Researcher: A tryptophan, with arginines and glutamates on nearby helices, marks this site on a bacterial methylated-DNA-[protein]-cysteine S-methyltransferase DNA binding domain-containing protein.

The target sequence is: MSIESSPVPLNKTARIEAIIALIPAGRVVSYGQVADLAGLPGRARLVGKVLRETDKVLPWHRVLGAAGTISLPKGSPSFAEQTGRLQREGVVVIGGRVRMKEWQWQPDLAELLFLLPF

The starting nanobody is: EVQLVESGGGLVQAGGSLRLSCAASGFTLRKYIVDWYRQAPGKQRVVVASIIYPVNTFYSNSVKGRFTISRDNAKNTVYLQMNSLKPEDTAVYYCAATRLAFFADKITKYWGQGTQVTVSS

Folding the sequences together gives this model.
Amino acid sequence: MSIESSPVPLNKTARIEAIIALIPAGRVVSYGQVADLAGLPGRARLVGKVLRETDKVLPWHRVLGAAGTISLPKGSPSFAEQTGRLQREGVVVIGGRVRMKEWQWQPDLAELLFLLPF
Amino acid sequence: EVQLVESGGGLVQAGGSLRLSCAASGFTLRKYIVDWYRQAPGKQRVVVASIIYPVNTFYSNSVKGRFTISRDNAKNTVYLQMNSLKPEDTAVYYCAATRLAFFADKITKYWGQGTQVTVSS
Repeated sequence: MSIESSPVPLNKTARIEAIIALIPAGRVVSYGQVADLAGLPGRARLVGKVLRETDKVLPWHRVLGAAGTISLPKGSPSFAEQTGRLQREGVVVIGGRVRMKEWQWQPDLAELLFLLPF
Repeated sequence: EVQLVESGGGLVQAGGSLRLSCAASGFTLRKYIVDWYRQAPGKQRVVVASIIYPVNTFYSNSVKGRFTISRDNAKNTVYLQMNSLKPEDTAVYYCAATRLAFFADKITKYWGQGTQVTVSS
């Protein structure tokens, strides 16, 4: 556990990356939910941009469209990789979709704020 | 030359421990998701543990609480500490490193050759 030296807010990119890094195995989030948890409501497109451009290794496979859709092209190696990683974590994927009501990450916000650097 | 090389396998009595290593050369492992798979005789290859830098890990139910995956970036190596081994853990263990470039829809995946783990009763 690092000792907190200063409560300096992270930039928008770093906040999004921090949220994504915390998604537990066997759970999924939408781009909009990541934005909401990062304190950036309405910025779902920014989350997609961050995932596309980040140099960090993140659990990108756990981030889905709002309807639980895998946004990668169907039939692509990337689609297969995301599907496979979700399935081995126990997440049911049917026709490139995940039932968000069943699999959506629902973090305790108090615990989440304790773990975040912002 | 790009390589992943597993080591640390062998014969061990039930209840014992082994530490597997997955060492990378020719590329920086820290930028990859690293998975340990195993393949028991006559069975499909299945994932047992994954590590996503910095601390996000996954374990299959069959090994959770007994196996620990860890990463040493200075040595460009990922480890699988296997404790409380059971005969059911007997398998060839493989490491794999995966990197996805979303923009290009390109997956880079490297596999090791495998290391045998045999757990005798």

How do they meet?

Modeller: All structures and binding changes here come from computation, not measurement. Numbering runs sequentially along each chain. The binder's I33, L100 and F102 gather around that tryptophan, target W60, while other binder residues reach target E81, R85 and R88. Each design is built on the best so far, the incumbent, and compared with it.

Researcher: In CDR1, binder D35 forms salt bridges with target R85 and R88. What does D to E at position 35 do?

Modeller: Predicted binding is reduced, and the nanobody cannot be placed with confidence. The charge is the same, so the extra methylene probably carries the carboxylate out of register with the arginines.

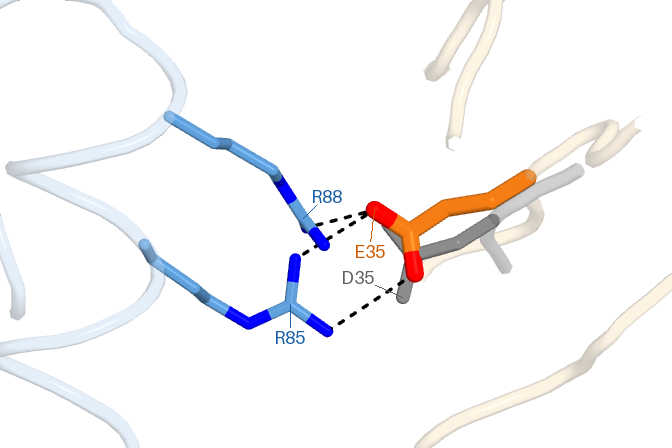
D to E at position 35, with the old side chain gray, the new one orange, and target R85 and R88 blue. In every panel, a dashed line is a polar contact in that particular model; only those that persist from model to model count as bonds in the text.

Researcher: In CDR2, F58 rests against target A25, R88 and E89. What about F to Y at position 58?

Modeller: That design is a poorer predicted binder, with no reliable docked arrangement. The added hydroxyl may lack room or a hydrogen-bond partner.

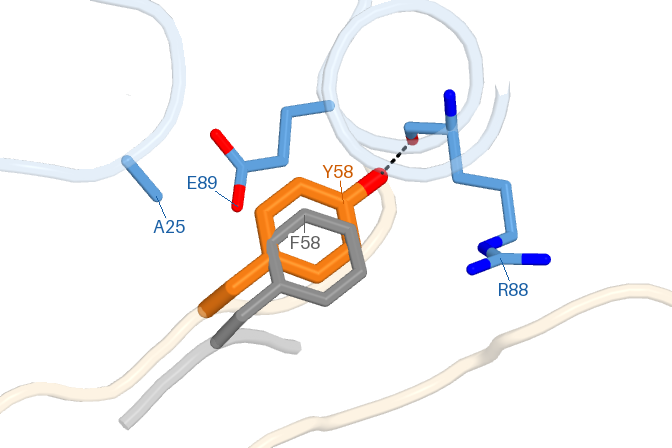
F to Y at position 58, with target A25, R88 and E89.

Researcher: And I to T at position 107, where the CDR3 isoleucine lies against target S78 and E81?

Modeller: The modelled interface deteriorates, and its geometry becomes uncertain. Smaller, more polar threonine probably covers that helix less well. The starting design remains the incumbent.

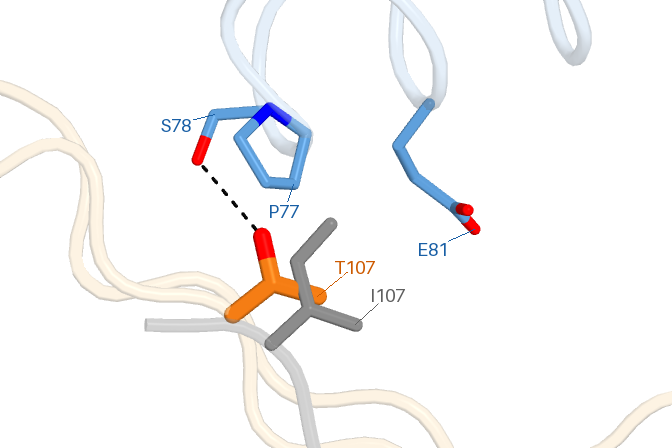
I to T at position 107, with target P77, S78 and E81.

Researcher: A101 in CDR3 has no consistent contact with the target. What comes of A to K at position 101?

Modeller: Predicted binding is greatly improved, and this becomes the incumbent. The lysine only grazes target W60, which hardly explains so large a gain. An effect on the loop's shape is possible.

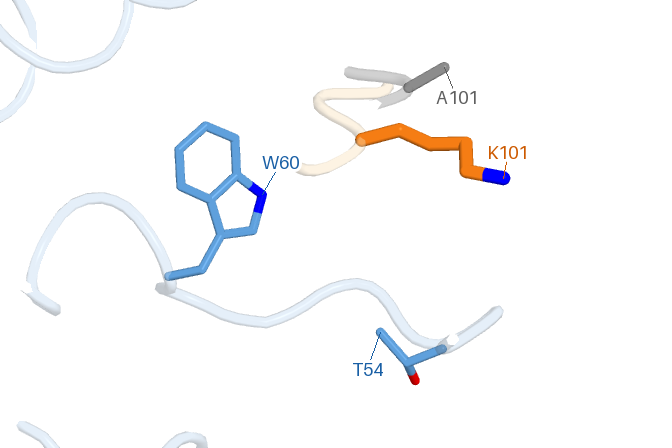
A to K at position 101, with target T54 and W60.

Researcher: Nearby in CDR3, F103 brushes target R52, S71 and L72. How does F to Y at position 103 fare?

Modeller: It gives a much poorer predicted binder. Tyrosine keeps only a faint contact with R52, though the lost contacts seem too light to account for the drop.

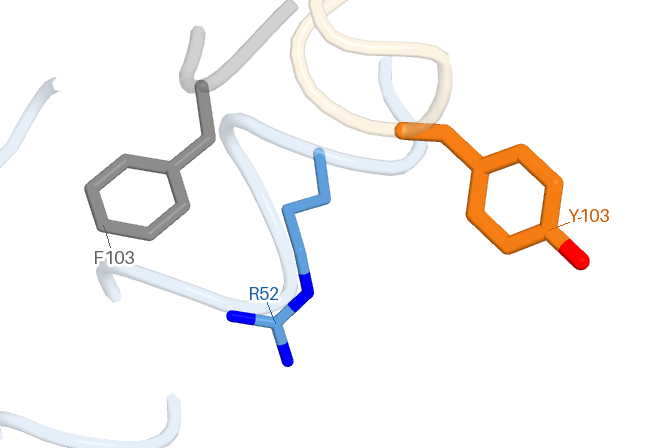
F to Y at position 103, with target R52 and the old binder laid onto the new pose.

Researcher: Its neighbour F102 nestles against target Y31, L51, R52 and W60. What about F to L at position 102?

Modeller: Predicted binding is reduced. Leucine keeps target L51 and reaches L72, but leaves Y31, R52 and W60. It likely cannot span the surface that the ring covers.

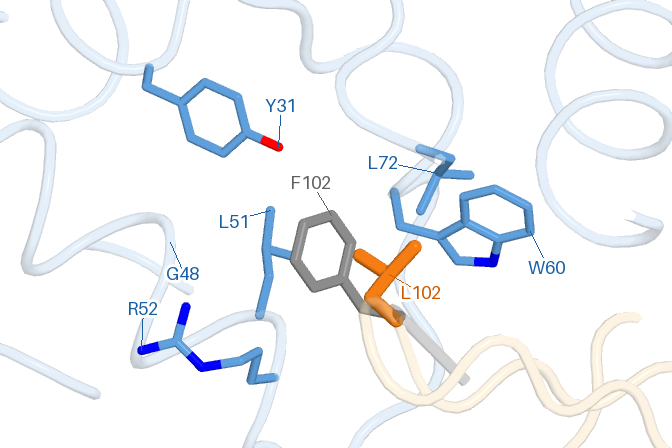
F to L at position 102, with target Y31, G48, L51, R52, W60 and L72.

Researcher: In CDR1, R30 just reaches target V57. What happens with R to S at position 30?

Modeller: The modelled interface improves, so S30 joins K101 in the incumbent. Serine is just as marginal a neighbour of V57, and the contacts leave the gain unexplained.

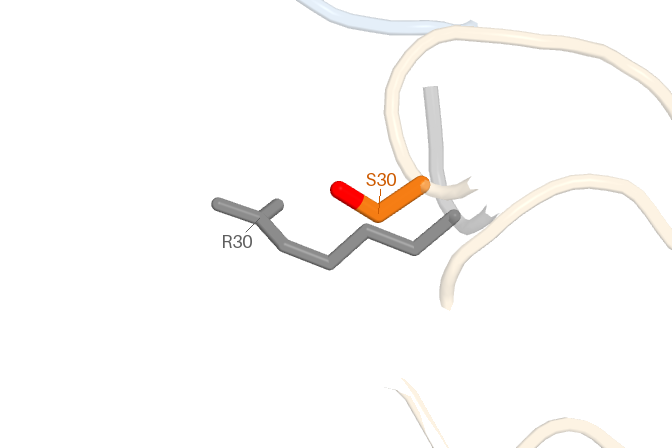
R to S at position 30, with no target residue close enough to draw.

Researcher: With S30 present, binder F103 leans on target R52. What does F to Y at position 103 do here?

Modeller: Predicted binding is essentially unchanged, and the incumbent keeps phenylalanine. Tyrosine again only skims R52. The cost of this substitution seems to depend on the background, but it helps in neither.

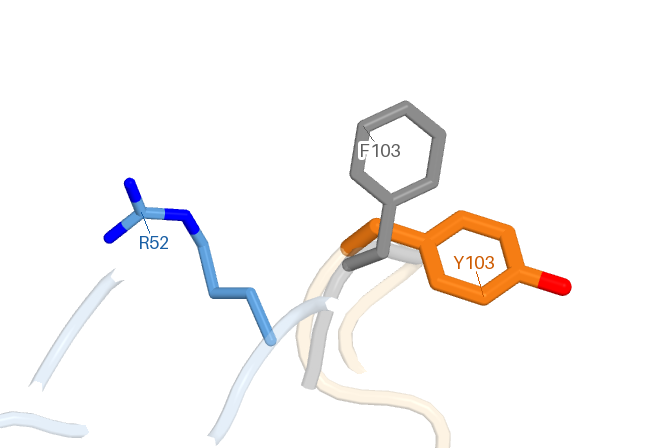
F to Y at position 103, with target R52.

Researcher: And K to F at position 106, where the CDR3 lysine has no lasting target contact?

Modeller: The modelled interface deteriorates sharply. Phenylalanine finds no steady partner either, so the contacts offer no reason. Perhaps a hydrophobic ring there changes how the loop folds.

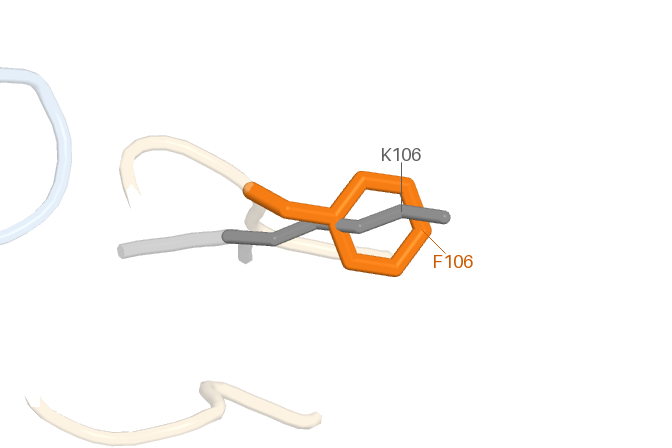
K to F at position 106, with no target residue close enough to draw.

Researcher: R99, also in CDR3, lightly touches target D55. What about R to H at position 99?

Modeller: This is a poorer predicted binder. Histidine has no stable target contact, and binder I107 leaves target S78, although binder F103 gains target L72. A shorter, mostly neutral side chain may forfeit a weak attraction to D55.

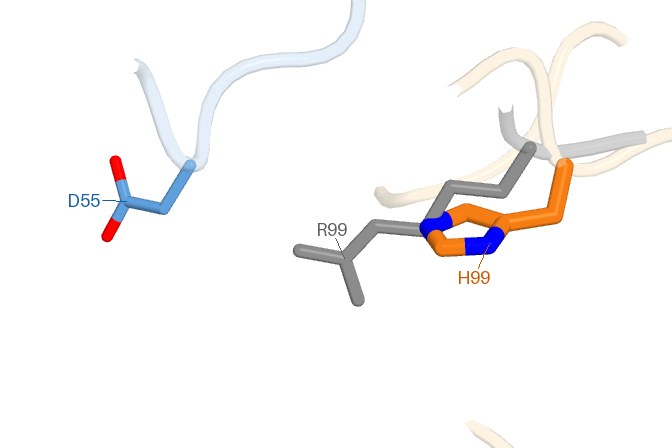
R to H at position 99, with target D55.

Researcher: The incumbent's I107 covers target P77, S78 and E81. What follows from I to K at position 107?

Modeller: Predicted binding is reduced. The new lysine forms a salt bridge with E81, but binder K109 loses its own, along with its closeness to the like-charged target R85. Binder F103 gains target L72. The design seems to swap one bridge for another while giving up the isoleucine's packing, which would fit the threonine result too.

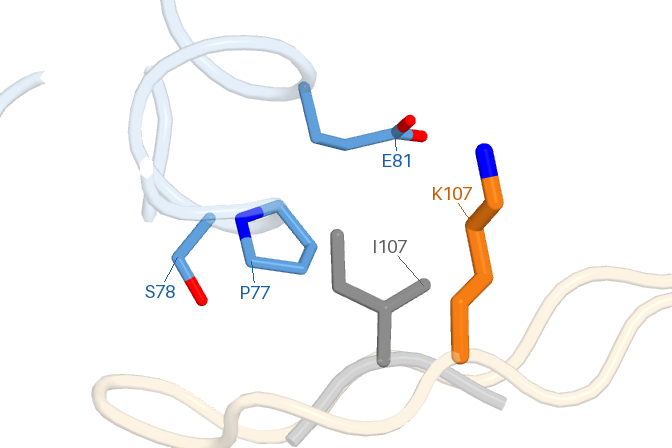
I to K at position 107, with target P77, S78 and E81.

Researcher: Binder F102 now sits against target L51, R52 and W60. How about F to I at position 102?

Modeller: Predicted binding is greatly reduced. Isoleucine meets target L51, W60 and L72 but misses R52. Binder D105 gains a hydrogen bond to the backbone of target S78, while binder I107 loses touch with that serine. Branching near the backbone may suit this loop poorly.

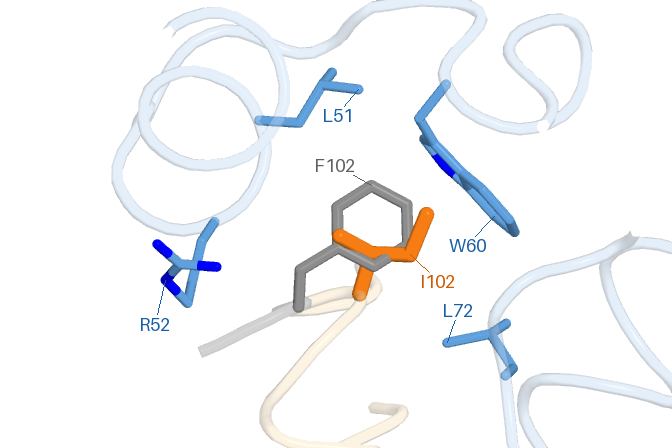
F to I at position 102, with target L51, R52, W60 and L72.

Researcher: Back in CDR2, what about F to R at position 58, replacing the ring against target A25, R88 and E89?

Modeller: The result is a far poorer predicted binder, with no trustworthy placement. A positive charge beside R88 may be repelled. Taken with tyrosine, it suggests that this spot prefers a nonpolar ring.

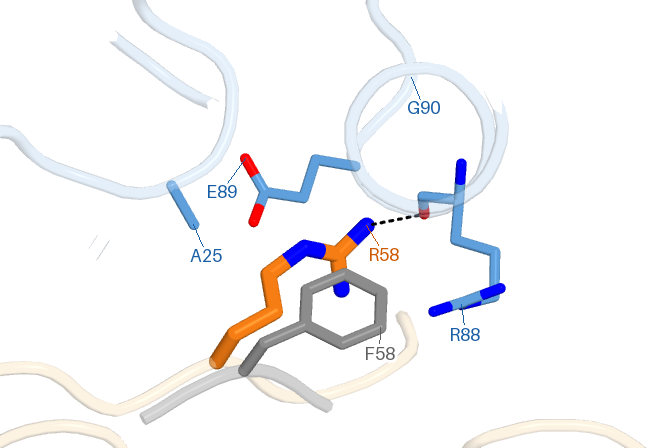
F to R at position 58, with target A25, R88, E89 and G90.

Researcher: T98, at the base of CDR3, hydrogen-bonds to target R85. What does T to K at position 98 do?

Modeller: The modelled interface deteriorates severely, and no convincing binding mode emerges. A long, positive side chain probably crowds and repels that arginine.

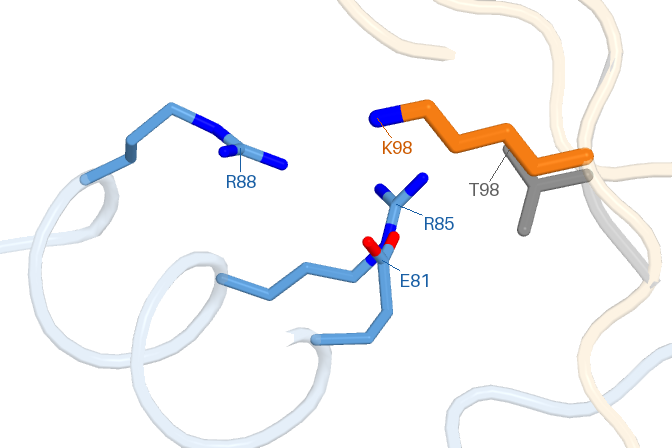
T to K at position 98, with target E81, R85 and R88.

Researcher: And F to W at position 103, where the binder's phenylalanine rests on target R52?

Modeller: That is a better predicted binder, and W103 is carried forward with S30 and K101. Tryptophan lies against the same arginine. Its broader, electron-rich ring plausibly makes a better partner for the positive guanidinium group.

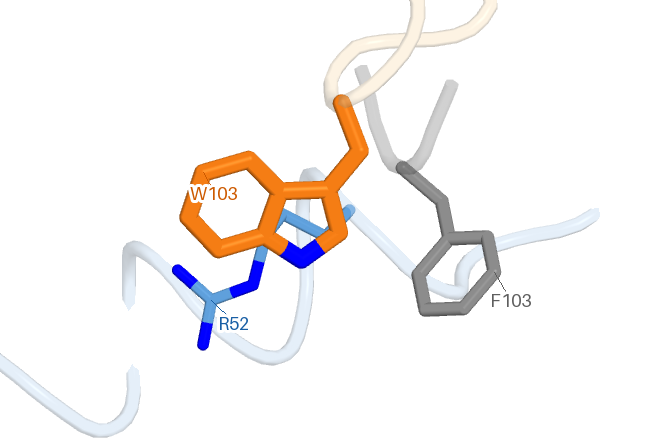
F to W at position 103, with target R52.

Researcher: S50 in CDR2 now makes only glancing contact with target R88. What about S to Y at position 50?

Modeller: Predicted binding is reduced. Tyrosine presses against target E89 and hydrogen-bonds to it, but target R88 loses its salt bridge with binder D35 and its hydrogen bond with binder Y37. Binder I33 also leaves target W60. The bulky ring apparently disrupts more than it adds.

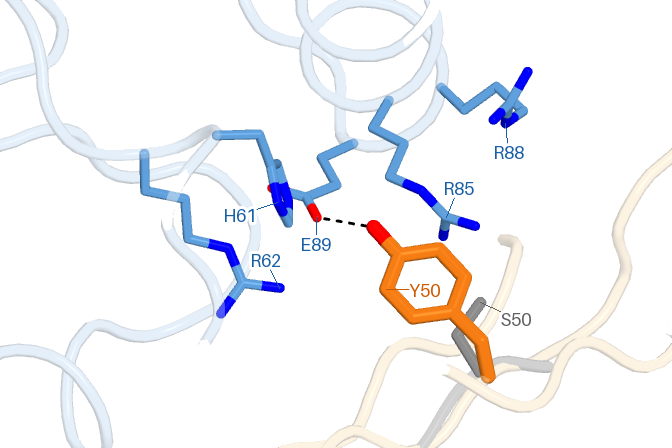
S to Y at position 50, with target H61, R62, R85, R88 and E89.

Researcher: In this incumbent, F102 contacts target L51, R52, W60 and L72. What comes of F to P at position 102?

Modeller: Predicted binding is about the same, so phenylalanine stays. Proline keeps W60 and L72, and its backbone hydrogen-bonds to target S78. Binder L100, W103 and D105 gain target E81, L72 and P77 respectively, while binder I33, T98 and I107 lose target W60, R85 and E81. A rearranged loop may compensate for the missing ring, as it seemingly does not with leucine or isoleucine in earlier backgrounds.

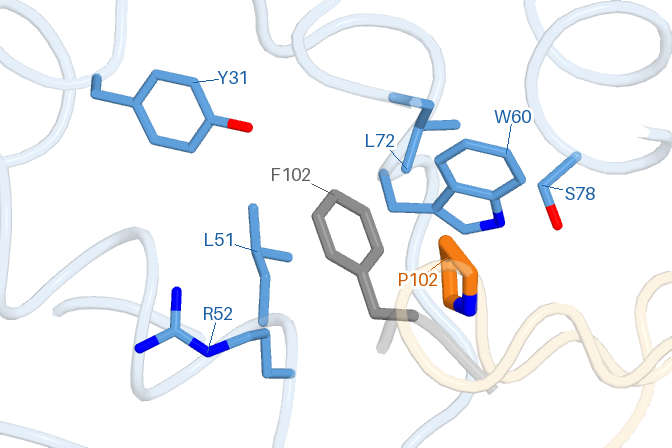
F to P at position 102, with target Y31, L51, R52, W60, L72 and S78.

Researcher: In CDR1, Y32 grazes target V57. How does Y to M at position 32 fare?

Modeller: The modelled interface deteriorates. Methionine grazes V57 too, but contacts shift elsewhere. Binder L100 gains target E81 and a backbone hydrogen bond to target W60, and the backbone of binder A104 bonds to target S78. Meanwhile binder I33, D35 and F102 lose target W60, R88 and L72 respectively. Tyrosine may help hold the loops in position.

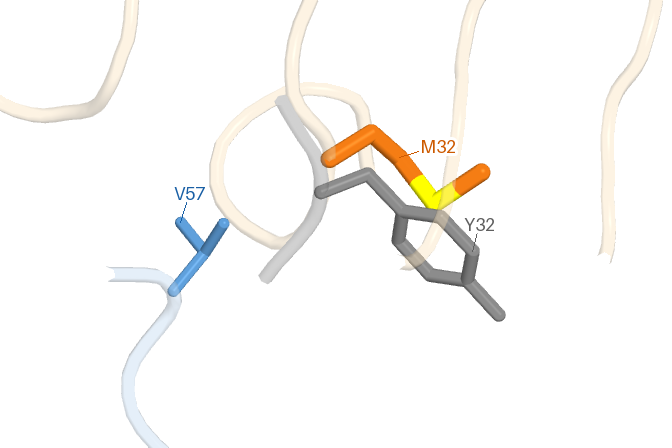
Y to M at position 32, with target V57.

Researcher: Which design ranks highest overall?

Modeller: The one combining R to S at position 30, A to K at position 101 and F to W at position 103. It is a far better predicted binder than the start, with moderate confidence in its modelled interface.

Its sequence is: EVQLVESGGGLVQAGGSLRLSCAASGFTLSKYIVDWYRQAPGKQRVVVASIIYPVNTFYSNSVKGRFTISRDNAKNTVYLQMNSLKPEDTAVYYCAATRLKFWADKITKYWGQGTQVTVSS

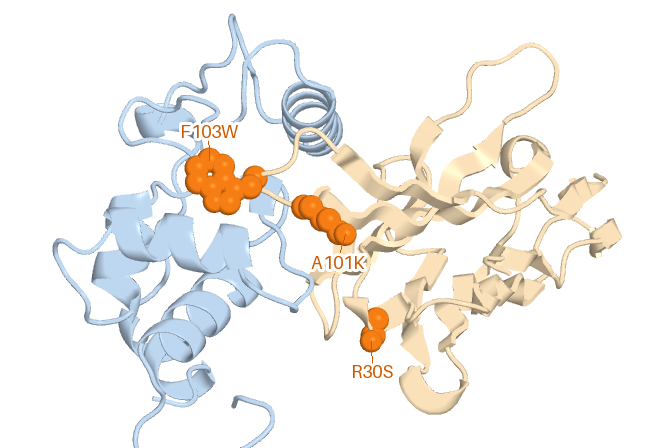
The whole final complex, with the target pale blue, the binder pale orange, and side chains that differ from the start as orange spheres.

Researcher: What does this target want from a binder?

Modeller: The predictions favor hydrophobic cover around target W60 from binder I33, L100 and F102, with binder I52 along target V57, L58 and P59. At position 102, phenylalanine outperforms leucine and isoleucine, although proline can match it. Target R52 is best served by tryptophan at binder position 103.

At target R85 and R88, they favor the binder's short acidic D35, the hydrogen bonds of T98 and Y37, a small residue at 50 and a plain phenyl ring at 58. Binder N56 adds hydrogen bonds to target R62 and the backbone of A21 and I23. Target E81 takes nonpolar packing from binder I107 and a salt bridge from K109. At the binder's margins, S30, Y32, R99, K101 and K106 are preferred despite little direct contact.

The predictions argue against added positive charge or bulk beside target R85 and R88, and against new polar contacts that displace existing salt bridges.